Scientist: A tryptophan sits among other aromatic side chains at this site on a bacterial peptidyl-prolyl cis-trans isomerase, and the binder is a nanobody.

The target sequence is: MKKLLAVLFTLTLFTSCSIDGGTNPENITPKDYSAENEKQITEYLAKNNLTSKAQATGTGLYFIINEQGTGKQATTSSTVTVSYKGSLISGSVFDQSTADGSTFVLSNLIEGWKEGIPYFKEGGSGLLIIPAHLGYGSYNKNGIPAGSVLIFEIKLVSVTN

The starting binder is: EVQLVESGGGLVQAGESLRLSCAASGSLFGNPLMGWYRQPPGKQREGVAAIVSGGDIYYAESVKGRFAISKANAKNTVYLQMNSLRPEDTAVYYCKVMRLLQVYWGQGTQVTVSS

Folding the sequences together gives this model.
Amino acid sequence: MKKLLAVLFTLTLFTSCSIDGGTNPENITPKDYSAENEKQITEYLAKNNLTSKAQATGTGLYFIINEQGTGKQATTSSTVTVSYKGSLISGSVFDQSTADGSTFVLSNLIEGWKEGIPYFKEGGSGLLIIPAHLGYGSYNKNGIPAGSVLIFEIKLVSVTN
Amino acid sequence: EVQLVESGGGLVQAGESLRLSCAASGSLFGNPLMGWYRQPPGKQREGVAAIVSGGDIYYAESVKGRFAISKANAKNTVYLQMNSLRPEDTAVYYCKVMRLLQVYWGQGTQVTVSS
Repeated sequence: MKKLLAVLFTLTLFTSCSIDGGTNPENITPKDYSAENEKQITEYLAKNNLTSKAQATGTGLYFIINEQGTGKQATTSSTVTVSYKGSLISGSVFDQSTADGSTFVLSNLIEGWKEGIPYFKEGGSGLLIIPAHLGYGSYNKNGIPAGSVLIFEIKLVSVTN
Repeated sequence: EVQLVESGGGLVQAGESLRLSCAASGSLFGNPLMGWYRQPPGKQREGVAAIVSGGDIYYAESVKGRFAISKANAKNTVYLQMNSLRPEDTAVYYCKVMRLLQVYWGQGTQVTVSS
């Protein structure tokens, strides 16, 4: 959503051809949430006393390893079973697996999972903290506002290569 | 597993119309985001149009007023009606479907607009 339309119209001179969120067919300039998300993530980490545990990957992704795991390491072609809970910074939960987890081909997942899951081995657990450009980007999704940071508690139950 | 198959591409003259279709095999629970992207020759892939959860529709500035996206839920199909085509619309067009964690792309269909 645009807040000061006159200012944002000036910024829409960018030549990017990305799609952005709204309610009807209208001219929507994609937003880059990277700086805003970095601030939100670092504040979240500080508020929850997680700053020293979190590792930044350089893409905007952060992860925390609670258990490294001892089994196989996933690659992009791996099938993984992951027990997870996905929430917004607010704490609002938008998705959750059963305790047995859900099974996916890793290459078909959002970028934050494709990058983040391989930091763990089978049996591992922790957090993935995903900025919007590695998650859902500039789209409003049912229950997930545009530009949202996604927080996943994960356990990597199994890896099949 | 969801597989996406695009169709409807081809060679047309400037000013003509094409309609692209993207049929999804498999079940699309949760009213996913469905959209069209294109990659012009020698350029990066760019967004064209999308329908998000809840029915909101988005267009890139360069196609607004000329292109229309729609879907037929009963057929798991998303369409792109492309009117008043220009040579700069020449690209490989890709369908994208996104569910919460899962992202699927089609293999692409070529659209060529001659002057």

What meets that tryptophan?

Colleague: Binder L101, in CDR3, lies against it, W113, in a pocket also lined by target Y84, F104, I110 and F152. Elsewhere, binder L33, Y37, V52 and Y58 surround target Y139. Numbering runs sequentially along each chain, without an antibody scheme. All the structures and outcomes here are computed, and none is measured in an experiment.

Scientist: The starting design is our first baseline. What does L100M with L101Y do to affinity?

Colleague: The pair is predicted to reduce it. In the baseline, L100 touches target D95 and makes a backbone hydrogen bond to Y136, while L101 occupies the pocket. The mutant has no reliable placement, so neither mutation can be singled out. Both leucines stay.

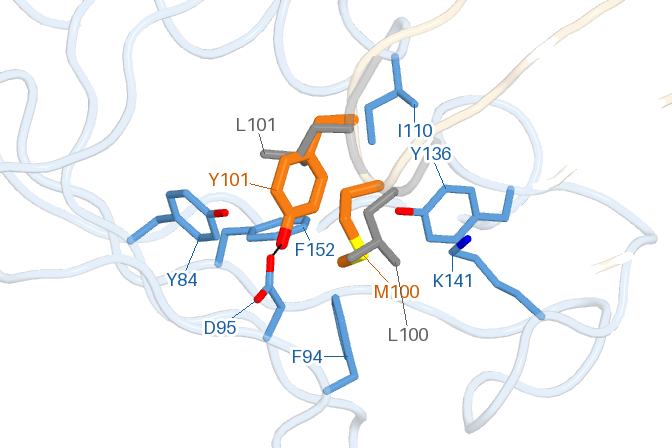
L100M and L101Y near target Y84, D95, I110 and Y136, with old side chains gray, new ones orange and target residues blue. Here and below, any dashes link polar atoms that lie close in one sampled model; a bond that most other predictions lack is treated as absent in the text.

Scientist: With I57L, does the binder hold the target more firmly?

Colleague: No, about as firmly as before, by prediction. In CDR2, I57 rests against target P25, whereas leucine only grazes G21 in a shifted pose. The P25 contact seems to matter little, and the baseline is unchanged.

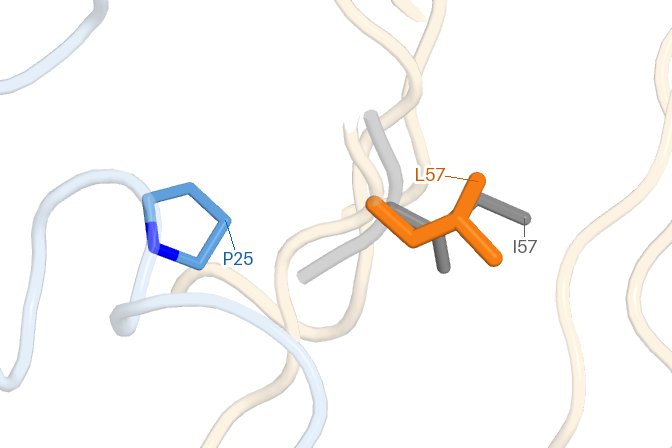
I57L beside target P25.

Scientist: Give a verdict on M98Y: tighter, looser or the same?

Colleague: Looser, as modelled. M98 in CDR3 leans on target Y136, and the tyrosine version cannot be placed with confidence. A rigid ring may fit poorly where a flexible chain lies, so M98 remains.

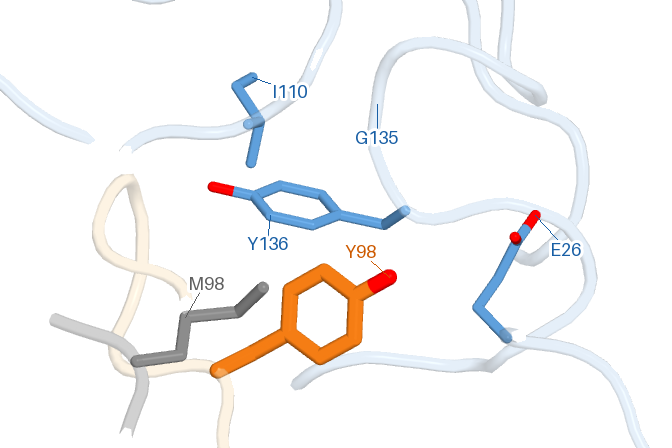
M98Y with target E26, I110, G135 and Y136.

Scientist: What does pairing A50I with I57L do to affinity?

Colleague: It raises predicted affinity, and the pair enters the baseline. A50 in CDR2 hardly reaches target Y139, but isoleucine meets both Y139 and I28. L57 has no lasting contact. The pose shifts, binder Y58 gains target E26, and binder Y59 forms a backbone hydrogen bond with target I28. Since I57L alone changes little, the larger hydrophobic side chain at 50 is the likelier cause, though the two may cooperate.

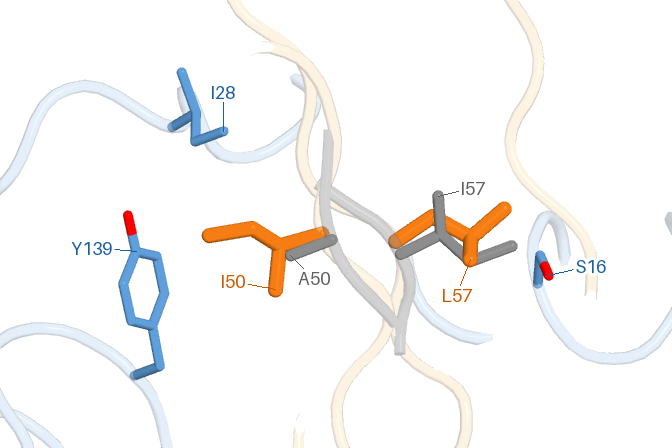
A50I and I57L with target S16, I28 and Y139, the old binder laid onto the new pose.

Scientist: Does Y58T give that baseline a firmer hold?

Colleague: No, the predicted hold is far weaker. Y58 in CDR2 spans target E26, I28 and Y139, a reach that the short, polar threonine probably cannot match. No trustworthy pose emerges for it, and tyrosine stays.

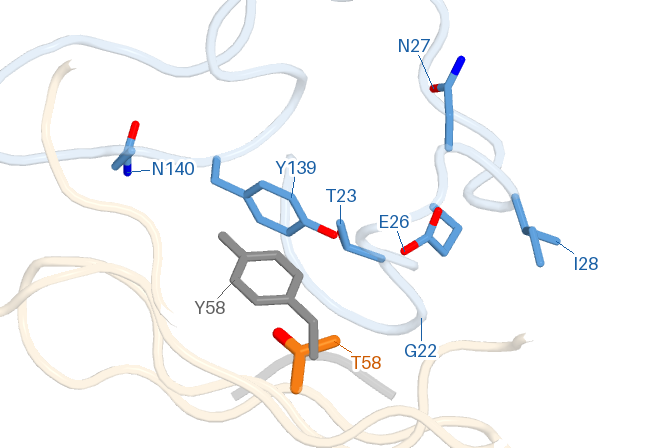
Y58T near target E26, N27, I28 and Y139.

Scientist: And Y58N: tighter, looser or the same?

Colleague: Looser in the prediction, so it is dropped. The pose is again uncertain, but an amide presumably cannot replace the broad face that the ring offers target I28 and Y139.

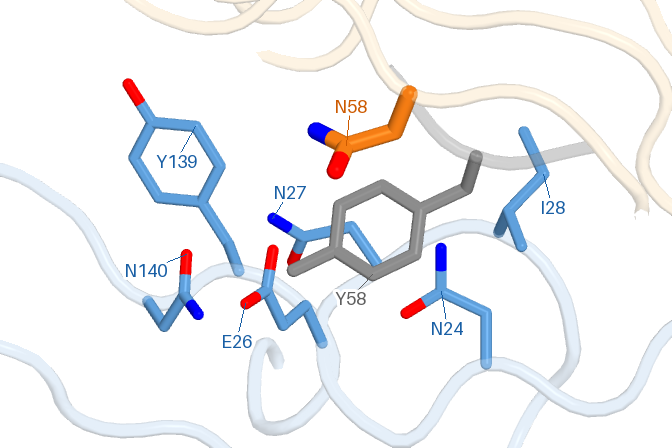
Y58N near target E26, I28, Y139 and N140.

Scientist: How does L33D affect affinity?

Colleague: It raises the computed affinity and joins the baseline. In CDR1, leucine's contact with target Y139 gives way to a salt bridge between aspartate and target K141. The pose moves, and binder M98 loses a backbone hydrogen bond to that lysine. The charge pairing apparently outweighs those losses.

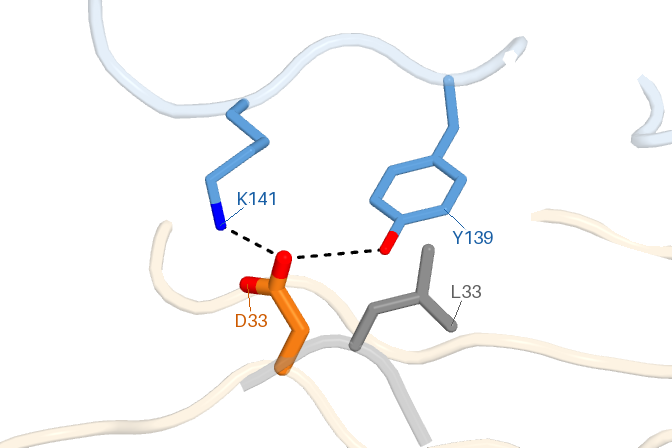
L33D with target Y139 and K141.

Scientist: Does the binder hold on more firmly with L101H?

Colleague: No, less firmly, according to the model. Histidine keeps target Y84, F104, I110 and W113, along with the backbone bond to I110, but loses F152. It gains a backbone hydrogen bond to target Y136 as binder L100 loses its own. A polar ring probably suits this oily pocket less well, and leucine is retained.

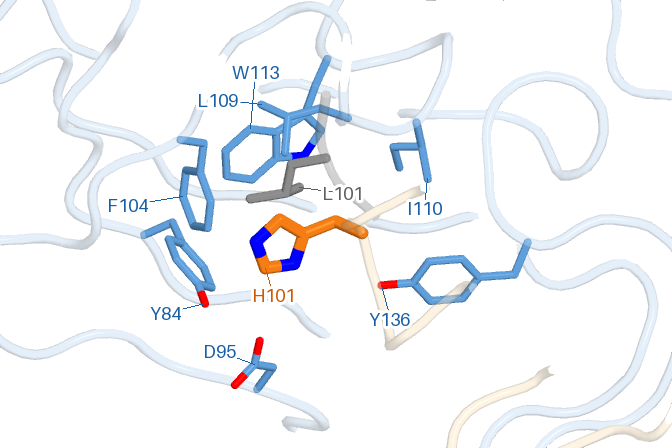
L101H among target Y84, F104, I110, W113 and Y136.

Scientist: What is the verdict on Y59F with L101A?

Colleague: Far looser, as predicted, and neither is kept. Alanine preserves the backbone bond to target I110 but gives up all of leucine's pocket packing. In CDR2, F59 keeps the bond to target I28 and adds P25, and both F59 and L57 gain backbone bonds with target E26. The emptied pocket is the plausible cause, although this step does not separate the mutations.

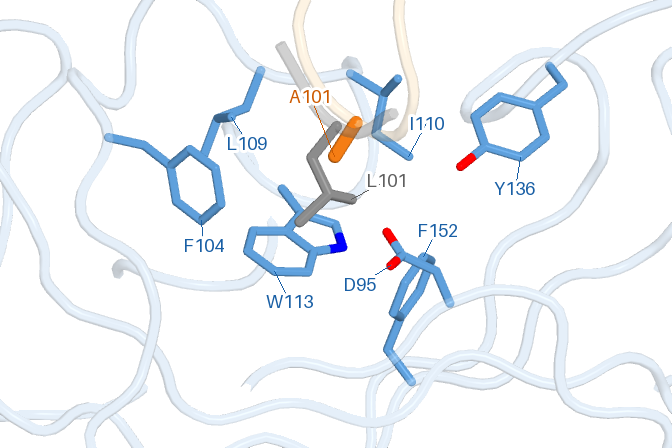
L101A among target F104, I110, W113 and F152.

Scientist: What do Y58M and L101F together do to affinity?

Colleague: They sharply reduce the expected affinity, so the baseline stands. One removes the ring beside target I28 and Y139, and the other enlarges the residue that occupies the pocket. Without a dependable pose, the contacts cannot say which matters more.

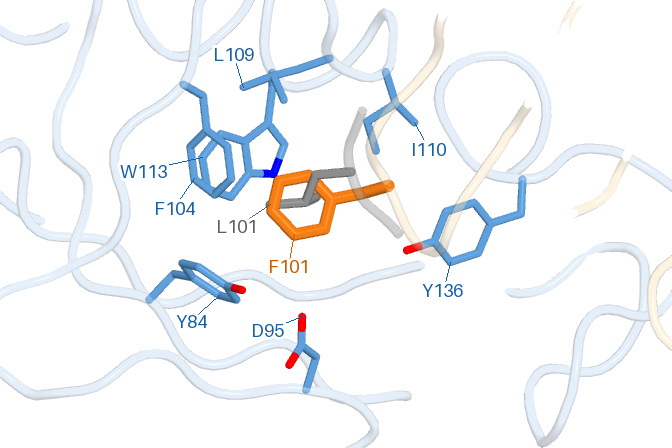
L101F among target Y84, F104, I110 and W113.

Scientist: Is the hold any firmer with I50T and Y58V?

Colleague: No, it is modelled as much weaker, and both are discarded. I50 and Y58 each press on target I28 and Y139, and smaller replacements plausibly leave that patch poorly covered. The mutant's placement is unresolved, as is each mutation's share.

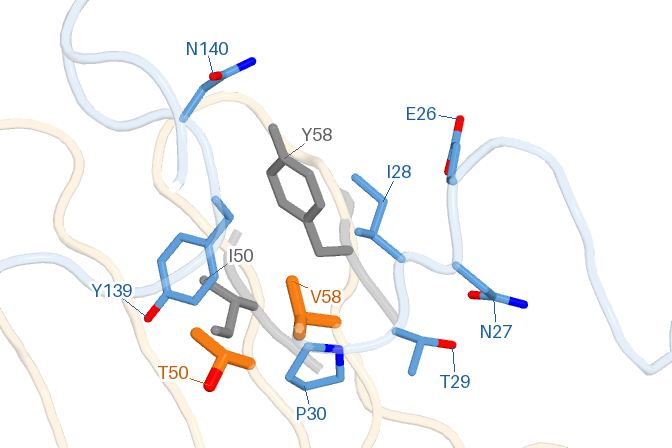
I50T and Y58V near target E26, I28 and Y139.

Scientist: Tighter, looser or the same for D33E?

Colleague: About the same, by prediction. The longer glutamate only brushes target K141, where aspartate makes a salt bridge, and binder L100 loses its bond to target Y136. However, binder S53 gains a hydrogen bond to target N142, and binder Y59 meets target P25. These changes may cancel out. D33 stays.

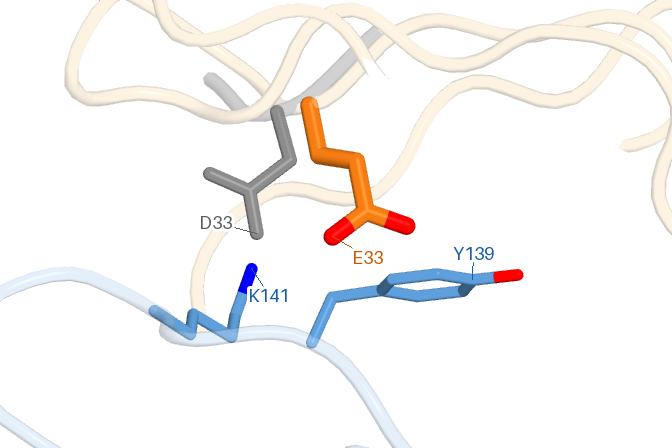
D33E with target Y139 and K141.

Scientist: What does Y58W do to affinity?

Colleague: It reduces it in the model. Tryptophan keeps target I28 and Y139 but trades E26 for T29 and P30 as the pose shifts. Being aromatic seems insufficient here: tyrosine's size or hydroxyl may also count, and it remains.

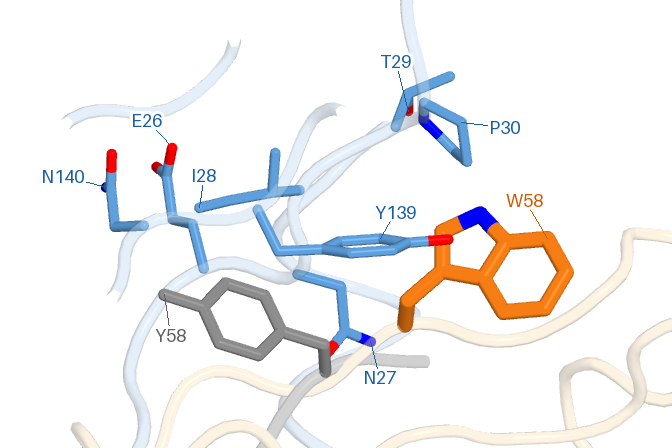
Y58W with target E26, I28, T29, P30 and Y139.

Scientist: With L101V and Y104N, does the binder hold more firmly?

Colleague: No, the computed hold is about as before, so neither carries forward. Valine still touches target F104, W113 and F152 and keeps the backbone bond to I110, but no longer packs against Y84 or I110. Further along CDR3, Y104 rests on target N108, which asparagine scarcely reaches. The pose shifts and binder S53 bonds to the backbone of target N142, perhaps compensating.

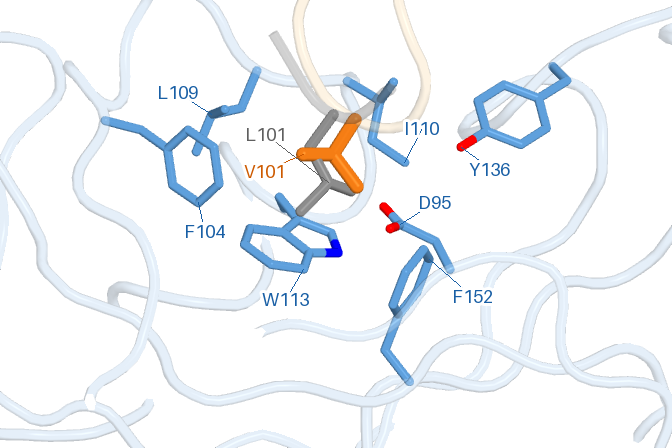
L101V among target F104, I110, W113 and F152.

Scientist: Your verdict on L100Y with L101G?

Colleague: Much looser, the prediction says, and the baseline is unchanged. Glycine has no side chain for the pocket and may make the loop floppier, while tyrosine adds bulk where L100 meets target D95. There is no credible pose to distinguish those explanations.

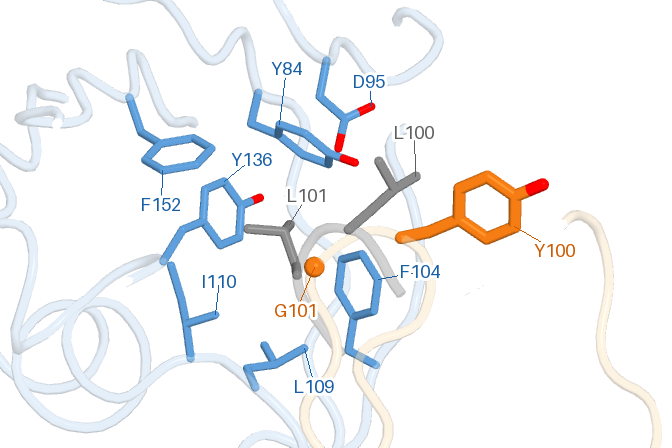
L100Y and L101G laid onto the earlier design's pose, with target Y84, D95, F104, Y136 and F152.

Scientist: What does L101I do to affinity?

Colleague: It raises the predicted affinity and becomes part of the baseline. Isoleucine keeps all of leucine's pocket partners and the backbone bond to target I110, and adds target L109. Its different branching seems to suit the pocket's shape. Elsewhere, binder E1 gains a hydrogen bond to target N108, L57 a backbone bond with target E26, and Y59 a contact with target P25.

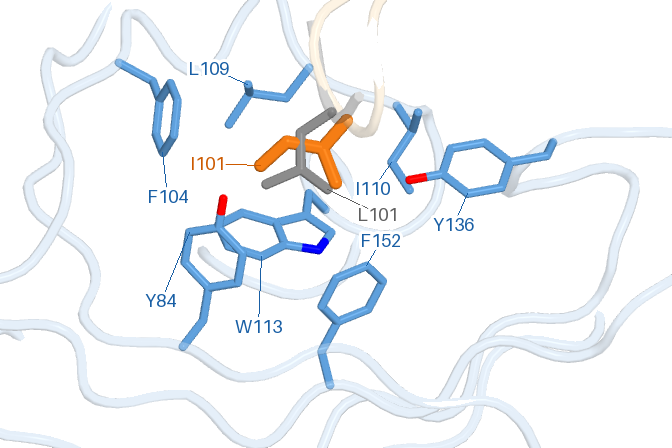
L101I among target Y84, F104, L109, I110, W113 and F152.

Scientist: Which design comes out best overall?

Colleague: The one carrying L33D, A50I, I57L and L101I. It is predicted to bind far better than the start, with moderate confidence in the modelled interface.

Its sequence is: EVQLVESGGGLVQAGESLRLSCAASGSLFGNPDMGWYRQPPGKQREGVAIIVSGGDLYYAESVKGRFAISKANAKNTVYLQMNSLRPEDTAVYYCKVMRLIQVYWGQGTQVTVSS

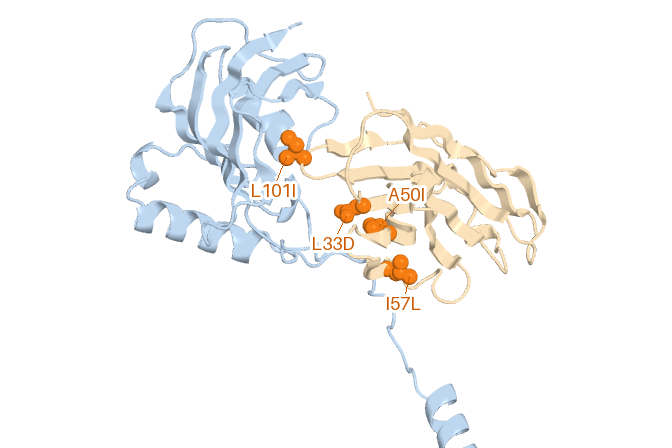
The whole final complex, target pale blue and binder pale orange, with L33D, A50I, I57L and L101I as orange spheres.

Scientist: So what does this target want from a binder?

Colleague: The predictions favor a branched aliphatic side chain at binder position 101 for the pocket around target W113, with isoleucine the best of those tried. Backbone hydrogen bonds from binder L100, I101 and V103 to target Y136, I110 and N108 frame it, and binder M98 lies against Y136.

At the patch formed by target I28 and Y139, they favor tyrosine at binder position 58 and probably a hydrophobic residue such as isoleucine at 50, with the backbone of 57 and 59 pairing along target E26 and I28. At binder position 33 they favor an acid near target K141, with aspartate and glutamate faring similarly.

They argue against histidine at 101, tyrosine at 98, and threonine, asparagine or tryptophan at 58. Glycine, alanine, phenylalanine and tyrosine at 101 also look worth avoiding, though each appears only alongside another mutation.